The target is the bacterial addiction module toxin RelE.

Target sequence: MITYDLTTHADRQLRKLPIDLQRRIIKKIKFYIATDNPLYFADSIKGEAGKIYRFRIGNWRVICDWIDKNGGHIQILNIKPRPHAY

Starting nanobody, numbered sequentially rather than by an antibody scheme: QVQLAESGGGLVQPGGSLRLSCSASGGIGIIDNMGWYRQAPGKQRELVASIDTLLNDSTNYADSVKGRFTISRDNVEKRVYLEMNNLKPEDTAVYYCNALRFSRNYWGQGTQVTVSS

The two are predicted to dock like this:
């Protein structure tokens, strides 16, 4: 069973958002981890210690590590708004 | 930090009723799931009832309590209740409130429920 958590930094980022947006982001993550391959819904990107993953949830980006323990674990590192083009 | 406080335990005769309450404090934000577990002397802690506080308030019950116990929450997001009806001696245990936030479990200190003649 795939689990997830947030770093202290990501949790602080989430808590600053309106509660409805917090619920939408976490609901989507939980939907992904309930699938056979949650990383199918993510882009892989280069991180400092190797690959990290990005989920796109509305106007927000959720940056994660994948940790291979006990069937898989997603650690949310950052929750960022979509970059604007100008 | 989620901190949980239980109340409502006590001594009751078989067939009686109790209502447990649990309030959550310390953290602002969402909680995925809240529920109640119990532990009788010499036994493992077991799920009694849970409610999905994030998605849809769906509930889950242990088979041994179905039809007798009801979990609910009030309109204030930080409190859950367990209505326990038709209590039996085998329901005697310490009852613990549980909250799940991002796959991390938080526990209260427990409240004793004793069902005895």
């Amino acid at each position: 069973m795939i689990t997830y958590d947030l770093t202290t930094h990501a949790d602080r980022q989430l808590r600053k958002l309106p509660i409805d947006l917090q619920r939408r982001i976490i609901k989507k993550i939980k939907f992904y981890i309930a699938t056979d391959n949650p990383l199918y819904f993510a882009d892989s990107i280069k991180g400092e210690a190797g690959k990290i993953y990005r989920f796109r949830i509305g106007n927000w980006r959720v940056i994660c590590d994948w940790i291979d323990k006990n069937g898989g674990h997603i650690q949310i590192l950052n929750i960022k708004p979509r970059p604007h083009a100008y | 930090q989620v901190q949980l406080a239980e109340s409502g335990g006590g001594l009751v005769q078989p067939g009686g009723s109790l209502r447990l309450s649990c309030s959550a404090s310390g953290g602002i934000g969402i909680i995925d799931n809240m529920g109640w577990y119990r532990q009788a002397p010499g036994k493992q802690r077991e799920l009694v009832a849970s409610i999905d506080t994030l998605l849809n308030d769906s509930t889950n019950y242990a088979d041994s309590v179905k039809g007798r116990f009801t979990i609910s929450r009030d309109n204030v997001e930080k409190r859950v209740y367990l209505e326990m009806n038709n209590l039996k001696p085998e329901d005697t245990a310490v009852y613990y409130c549980n909250a799940l936030r991002f796959s991390r479990n938080y526990w209260g200190q427990g409240t004793q429920v004793t069902v005895s003649s």

Every structure and outcome here is a computer prediction, with nothing measured in a lab.

## Asp32→Ser

Should Asp32→Ser, in the binder's CDR1 loop, be considered a downgrade from the starting design, our first baseline? Yes, it is predicted to be a large one. Asp32 hydrogen-bonds to target Tyr4 and forms a salt bridge with target Lys30. Serine is shorter and uncharged, so it cannot supply that salt bridge, and the variant has no reliable modelled placement on RelE.

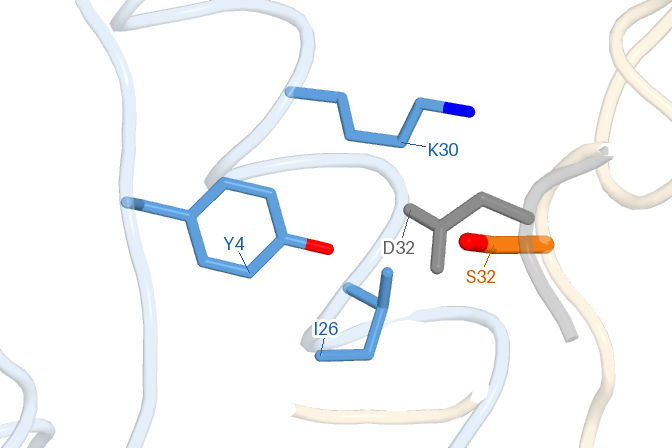
Binder Asp32→Ser, with the old side chain in gray, the new one in orange, and target Tyr4, Ile26 and Lys30 in blue. In every panel, a dashed line is a polar contact in that particular model; some don't hold up in repeat predictions, and the text doesn't count them.

## Asp32→Glu

Does Asp32→Glu damage binding? It doesn't; predicted binding improves. Glutamate keeps the hydrogen bond to target Tyr4 and the salt bridge to Lys30, and also rests against target Ile26 and Lys30. Binder Leu54 gains contact with Ile26 too. The extra methylene seems to add packing without sacrificing the charge pairing. Glu32 joins the baseline.

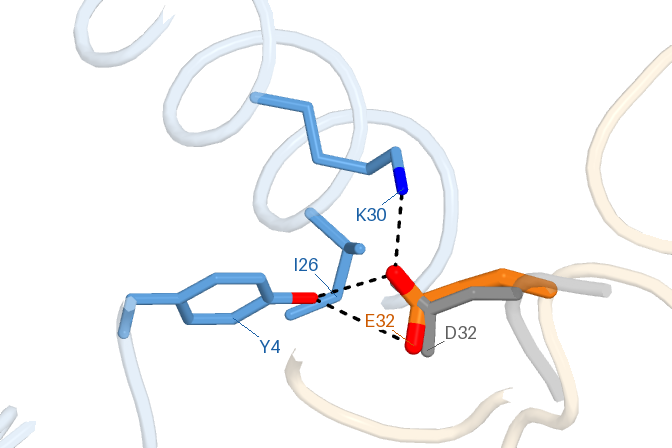
Binder Asp32→Glu beside target Tyr4, Ile26 and Lys30.

## Phe102→Trp

Is Phe102→Trp, in CDR3, an upgrade? No, it is a predicted downgrade. Phenylalanine sits against target Tyr4, Leu6 and Ile26. Tryptophan retains these, reaches target Asp5 and Leu14, and hydrogen-bonds to Asp11, while binder Ser103 loses touch with target Thr3. The bulkier ring may disturb its loop, but the contacts alone do not explain the decline.

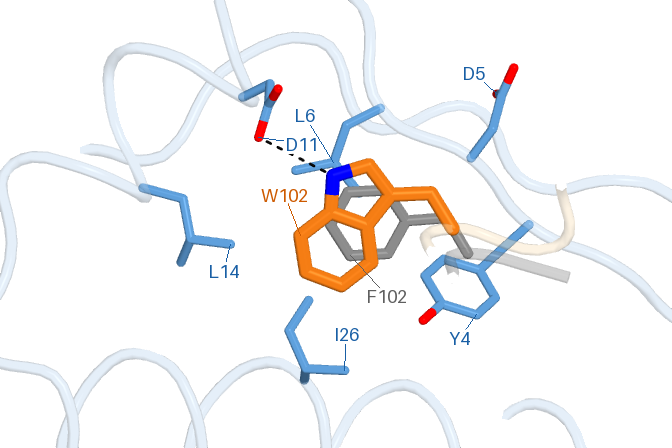
Binder Phe102→Trp among target Tyr4, Asp5, Leu6, Asp11, Leu14 and Ile26.

## Leu54→Tyr

What would you expect Leu54→Tyr, in CDR2, to do to binding strength? The prediction is that it weakens greatly. Leucine lies along a target helix, against Arg23, Ile26, Lys27 and Lys30, with a backbone hydrogen bond to Arg23. With tyrosine, no dependable arrangement of the complex emerges. Its large, rigid ring probably cannot fit where leucine does.

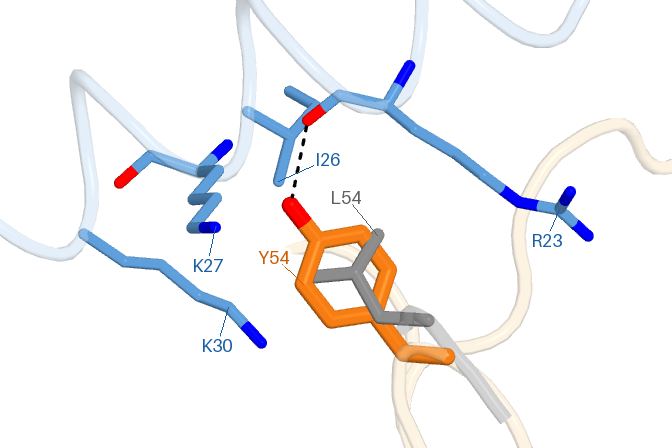
Binder Leu54→Tyr with target Arg23, Ile26, Lys27 and Lys30.

## Arg101→Met

How does Arg101→Met, in CDR3, alter the interaction? It leaves the modelled strength about the same, and the baseline stands. Arginine forms a salt bridge with target Asp11 but sits near the positive target Arg15, which methionine only grazes. Losing an attraction and a repulsion together may even out. Elsewhere, binder Ile30 gains contacts, binder Phe102 trades target Tyr4 for Asp11, and binder Ser103 leaves target Thr3.

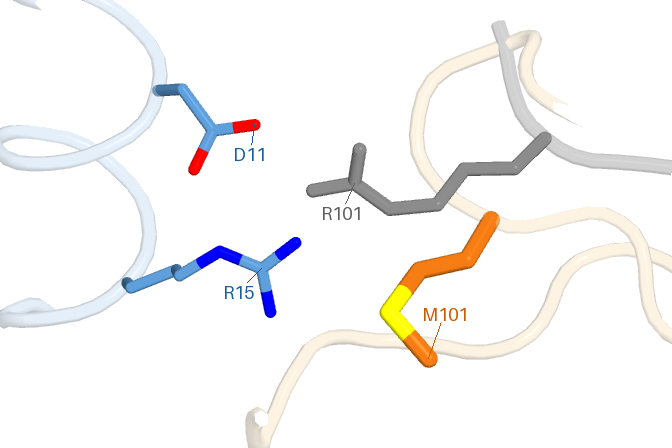
Binder Arg101→Met near target Asp11 and Arg15.

## Ile30→Thr

Does Ile30→Thr, in CDR1, give RelE a stronger partner than the baseline? No, a weaker one is predicted. Isoleucine covers target Ile19, Gln22 and Arg23, whereas threonine meets Gln22 and Ile26. Although binder Glu32 gains packing against target Tyr4, the smaller, more polar threonine probably covers this helical surface less well.

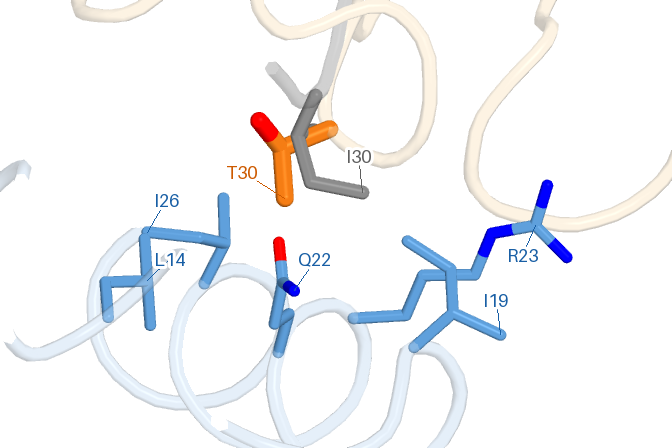
Binder Ile30→Thr with target Leu14, Ile19, Gln22, Arg23 and Ile26.

## Glu32→Gly

Should we count Glu32→Gly as a downgrade? Yes, the computed loss is severe. Glycine has no side chain to replace glutamate's hydrogen bond to target Tyr4, salt bridge to Lys30 or packing against Ile26 and Lys30, and the binder can no longer be placed with confidence. Together with the serine variant, this suggests that an acidic side chain here anchors the interface.

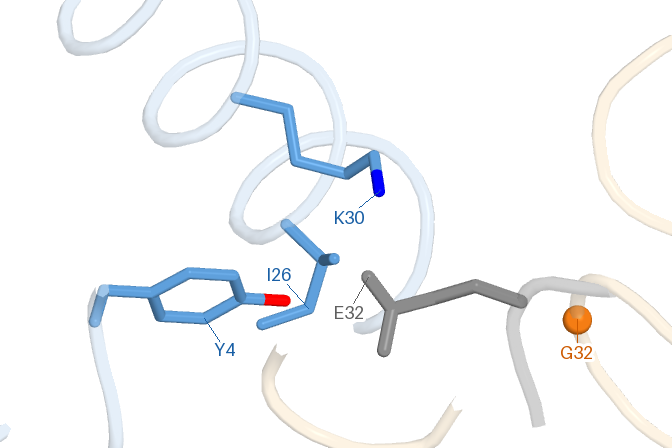
Binder Glu32→Gly, laid onto the earlier design's pose, with target Tyr4, Ile26 and Lys30.

## Ser103→Asn

Does Ser103→Asn, in CDR3, harm binding? It doesn't; predicted binding holds steady. Serine lies against target Thr3 and Tyr4 and hydrogen-bonds to the Tyr4 backbone. Asparagine merely brushes target Thr3, Tyr4, Asp5 and His73, so serine's hydrogen bond appears dispensable. The baseline keeps Ser103.

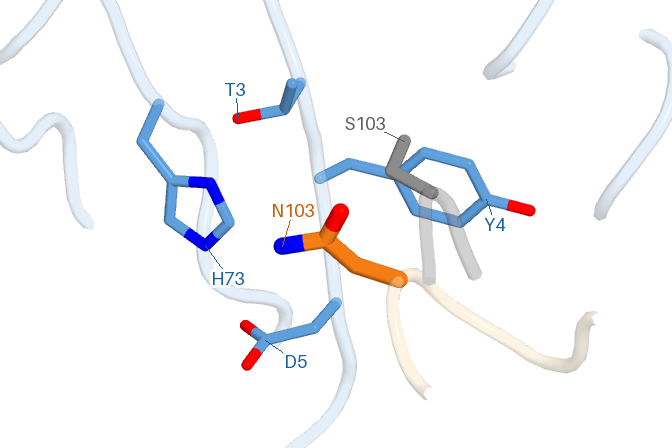
Binder Ser103→Asn beside target Thr3, Tyr4, Asp5 and His73.

## Arg101→Lys

Is Arg101→Lys an upgrade? No, it is modelled as more of a sidegrade and is not kept. Lysine loses arginine's salt bridge with target Asp11 while leaving a positive charge near target Arg15. Since the repulsion remains at little cost, the salt bridge probably contributes little, which would also account for the methionine result.

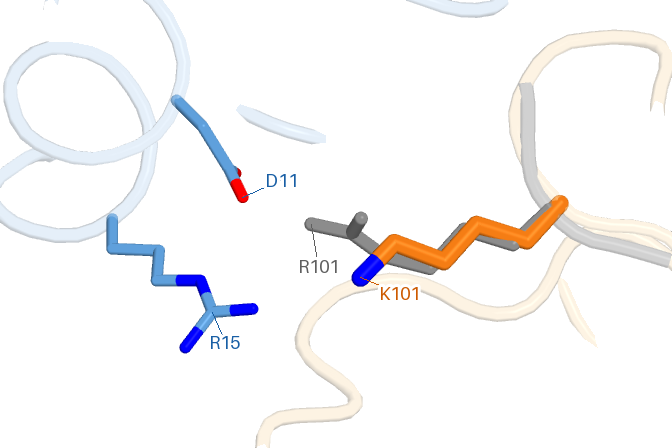
Binder Arg101→Lys near target Asp11 and Arg15.

## Arg101→His

What, if anything, should Arg101→His do to binding strength? It is expected to weaken it. Histidine gives up the salt bridge to target Asp11 and makes no lasting contact with RelE. Methionine and lysine lose that bridge without penalty, however, so its loss is not a sufficient explanation. This position may prefer a long, flexible side chain to a ring.

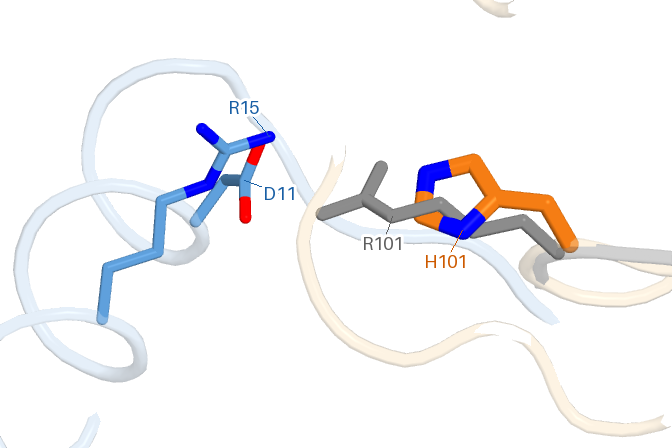
Binder Arg101→His with target Asp11 and Arg15.

## Ile30→Leu

How does Ile30→Leu change the interaction with RelE? The predicted interaction is diminished. Leucine keeps isoleucine's contacts with target Ile19, Gln22 and Arg23 and adds Ile26, while binder Ser103 slips away from target Thr3. These contacts offer no clear cause. With threonine also worse, isoleucine's particular combination of shape and hydrophobicity may matter.

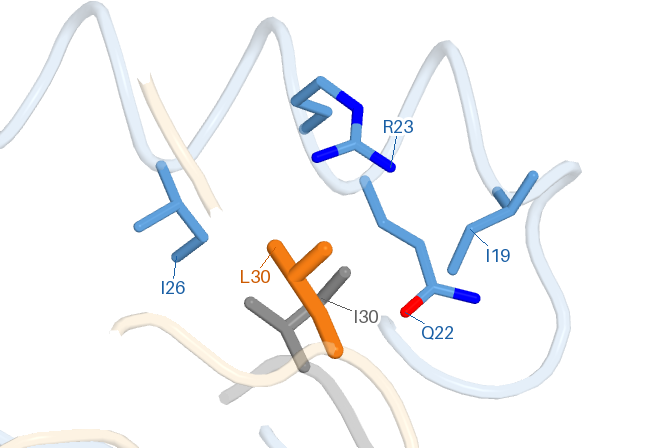
Binder Ile30→Leu beside target Ile19, Gln22, Arg23 and Ile26.

## Leu55→Ser

Would Leu55→Ser, in CDR2, give the target a stronger partner? Yes, a stronger one is predicted. Both side chains lean on target Lys27, so the contacts do not reveal why. A small hydroxyl group may suit the wet, charged surroundings of a lysine better than a greasy side chain does. Ser55 is carried forward alongside Glu32.

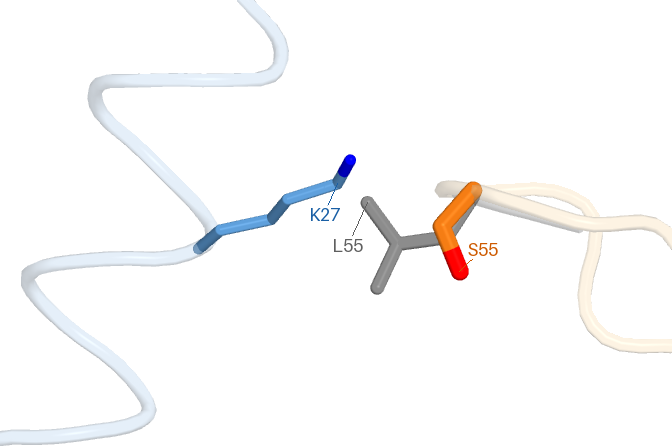
Binder Leu55→Ser next to target Lys27.

## Ile28→Lys

Is Ile28→Lys, in CDR1, a step down from this baseline? Yes, a large step down in the prediction. Either residue only skims target Arg15, but binder Leu54 loses its packing against target Ile26 and Lys27, and its backbone hydrogen bond moves from target Arg23 to Lys27. A new positive charge near Arg15 may shift the binder enough to loosen another loop's grip.

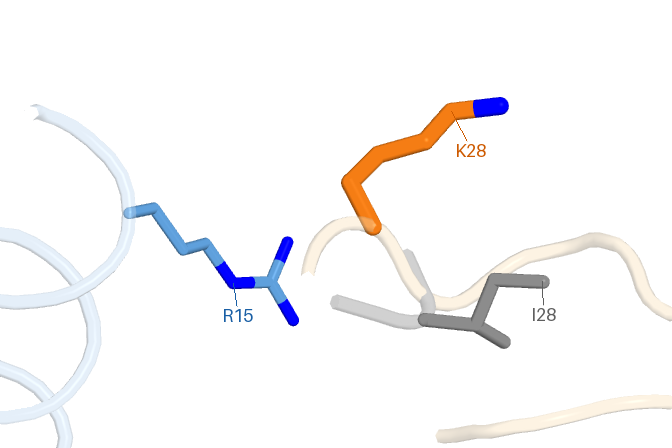
Binder Ile28→Lys near target Arg15.

## Phe102→Tyr

Does Phe102→Tyr hurt binding? It doesn't; computed binding improves. In this baseline, phenylalanine touches target Tyr4, Asp5, Leu6 and Ile26. Tyrosine gives up Ile26, keeps the others, and both contacts and hydrogen-bonds to target Asp11. Tryptophan also bonds to Asp11 yet fares worse, so the benefit probably depends on making that bond with a ring close to phenylalanine's size. Tyr102 enters the baseline.

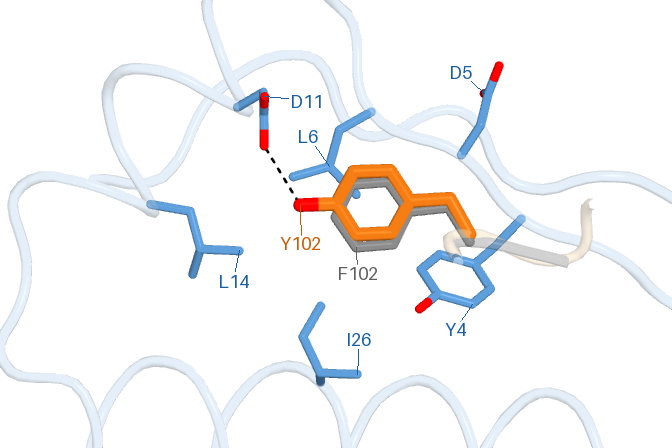
Binder Phe102→Tyr among target Tyr4, Asp5, Leu6, Asp11, Leu14 and Ile26.

## Asp57→Gly

Is Asp57→Gly, in CDR2, an upgrade? No, it is a predicted lateral move, and Asp57 stays. Neither residue makes consistent contact with RelE, which fits the lack of effect. Binder framework residue Arg73 no longer sits close to the like-charged target Arg23, but this brings no evident benefit.

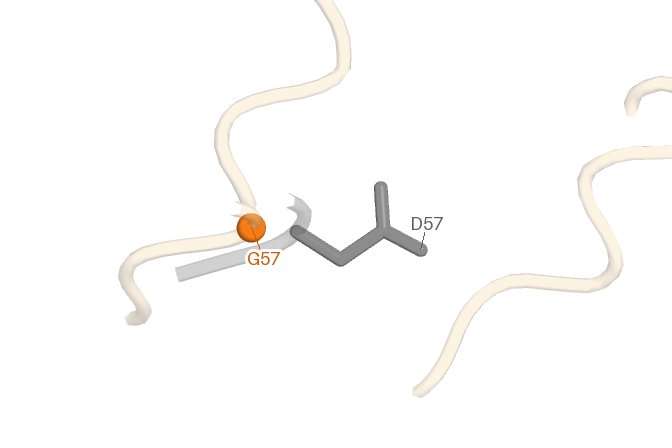
Binder Asp57→Gly, with no target residue close enough to draw.

## Leu54→Met

Does Leu54→Met make the nanobody a stronger partner for RelE? No, it is modelled as a weaker one. Leucine nestles against target Arg23, Ile26, Lys27 and Lys30, and methionine keeps all but Lys30. Taken with the tyrosine variant, this suggests that leucine's compact, branched shape fits the helix better than a flexible chain or a ring.

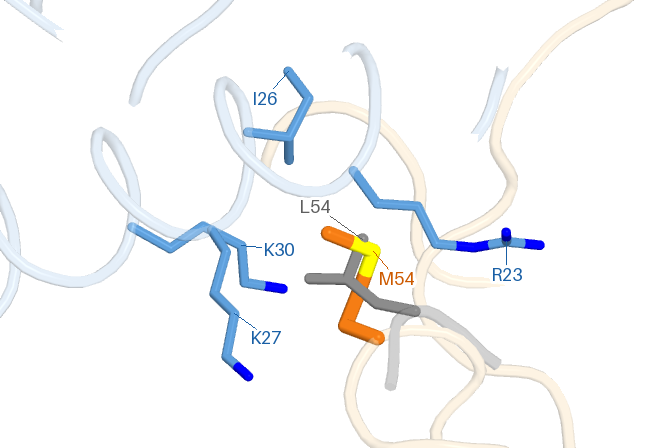
Binder Leu54→Met with target Arg23, Ile26, Lys27 and Lys30.

## What RelE wants from a binder

The best design carries the mutations Asp32→Glu, Leu55→Ser and Phe102→Tyr. It is predicted to be far better than the start, and its interface is modelled with confidence.

Final sequence: QVQLAESGGGLVQPGGSLRLSCSASGGIGIIENMGWYRQAPGKQRELVASIDTLSNDSTNYADSVKGRFTISRDNVEKRVYLEMNNLKPEDTAVYYCNALRYSRNYWGQGTQVTVSS

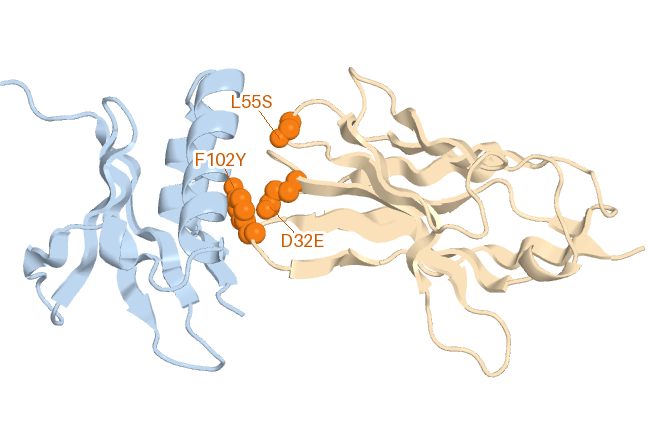
The final complex, with the target in pale blue, the binder in pale orange, and binder Glu32, Ser55 and Tyr102 as orange spheres.

The predictions favor an interface carried by binder positions 30, 32, 54 and 102. Position 32 does best with glutamate, an acid long enough to pack against the helix while bonding to target Tyr4 and Lys30. Isoleucine at 30 and leucine at 54 suit the helical surface from target Ile19 to Lys30. Tyrosine at 102 lies on the target strand from Tyr4 to Leu6 and offers a hydrogen bond to Asp11. Beside target Lys27, position 55 prefers small, polar serine to leucine.

There is more freedom at binder positions 57 and 103, and at 101 among long, flexible side chains. The predictions argue most strongly against removing the acid at 32, putting tyrosine at 54, or placing lysine at 28 near target Arg15. They also disfavor tryptophan at 102, histidine at 101 and threonine at 30, and even the conservative swaps to leucine at 30 and methionine at 54.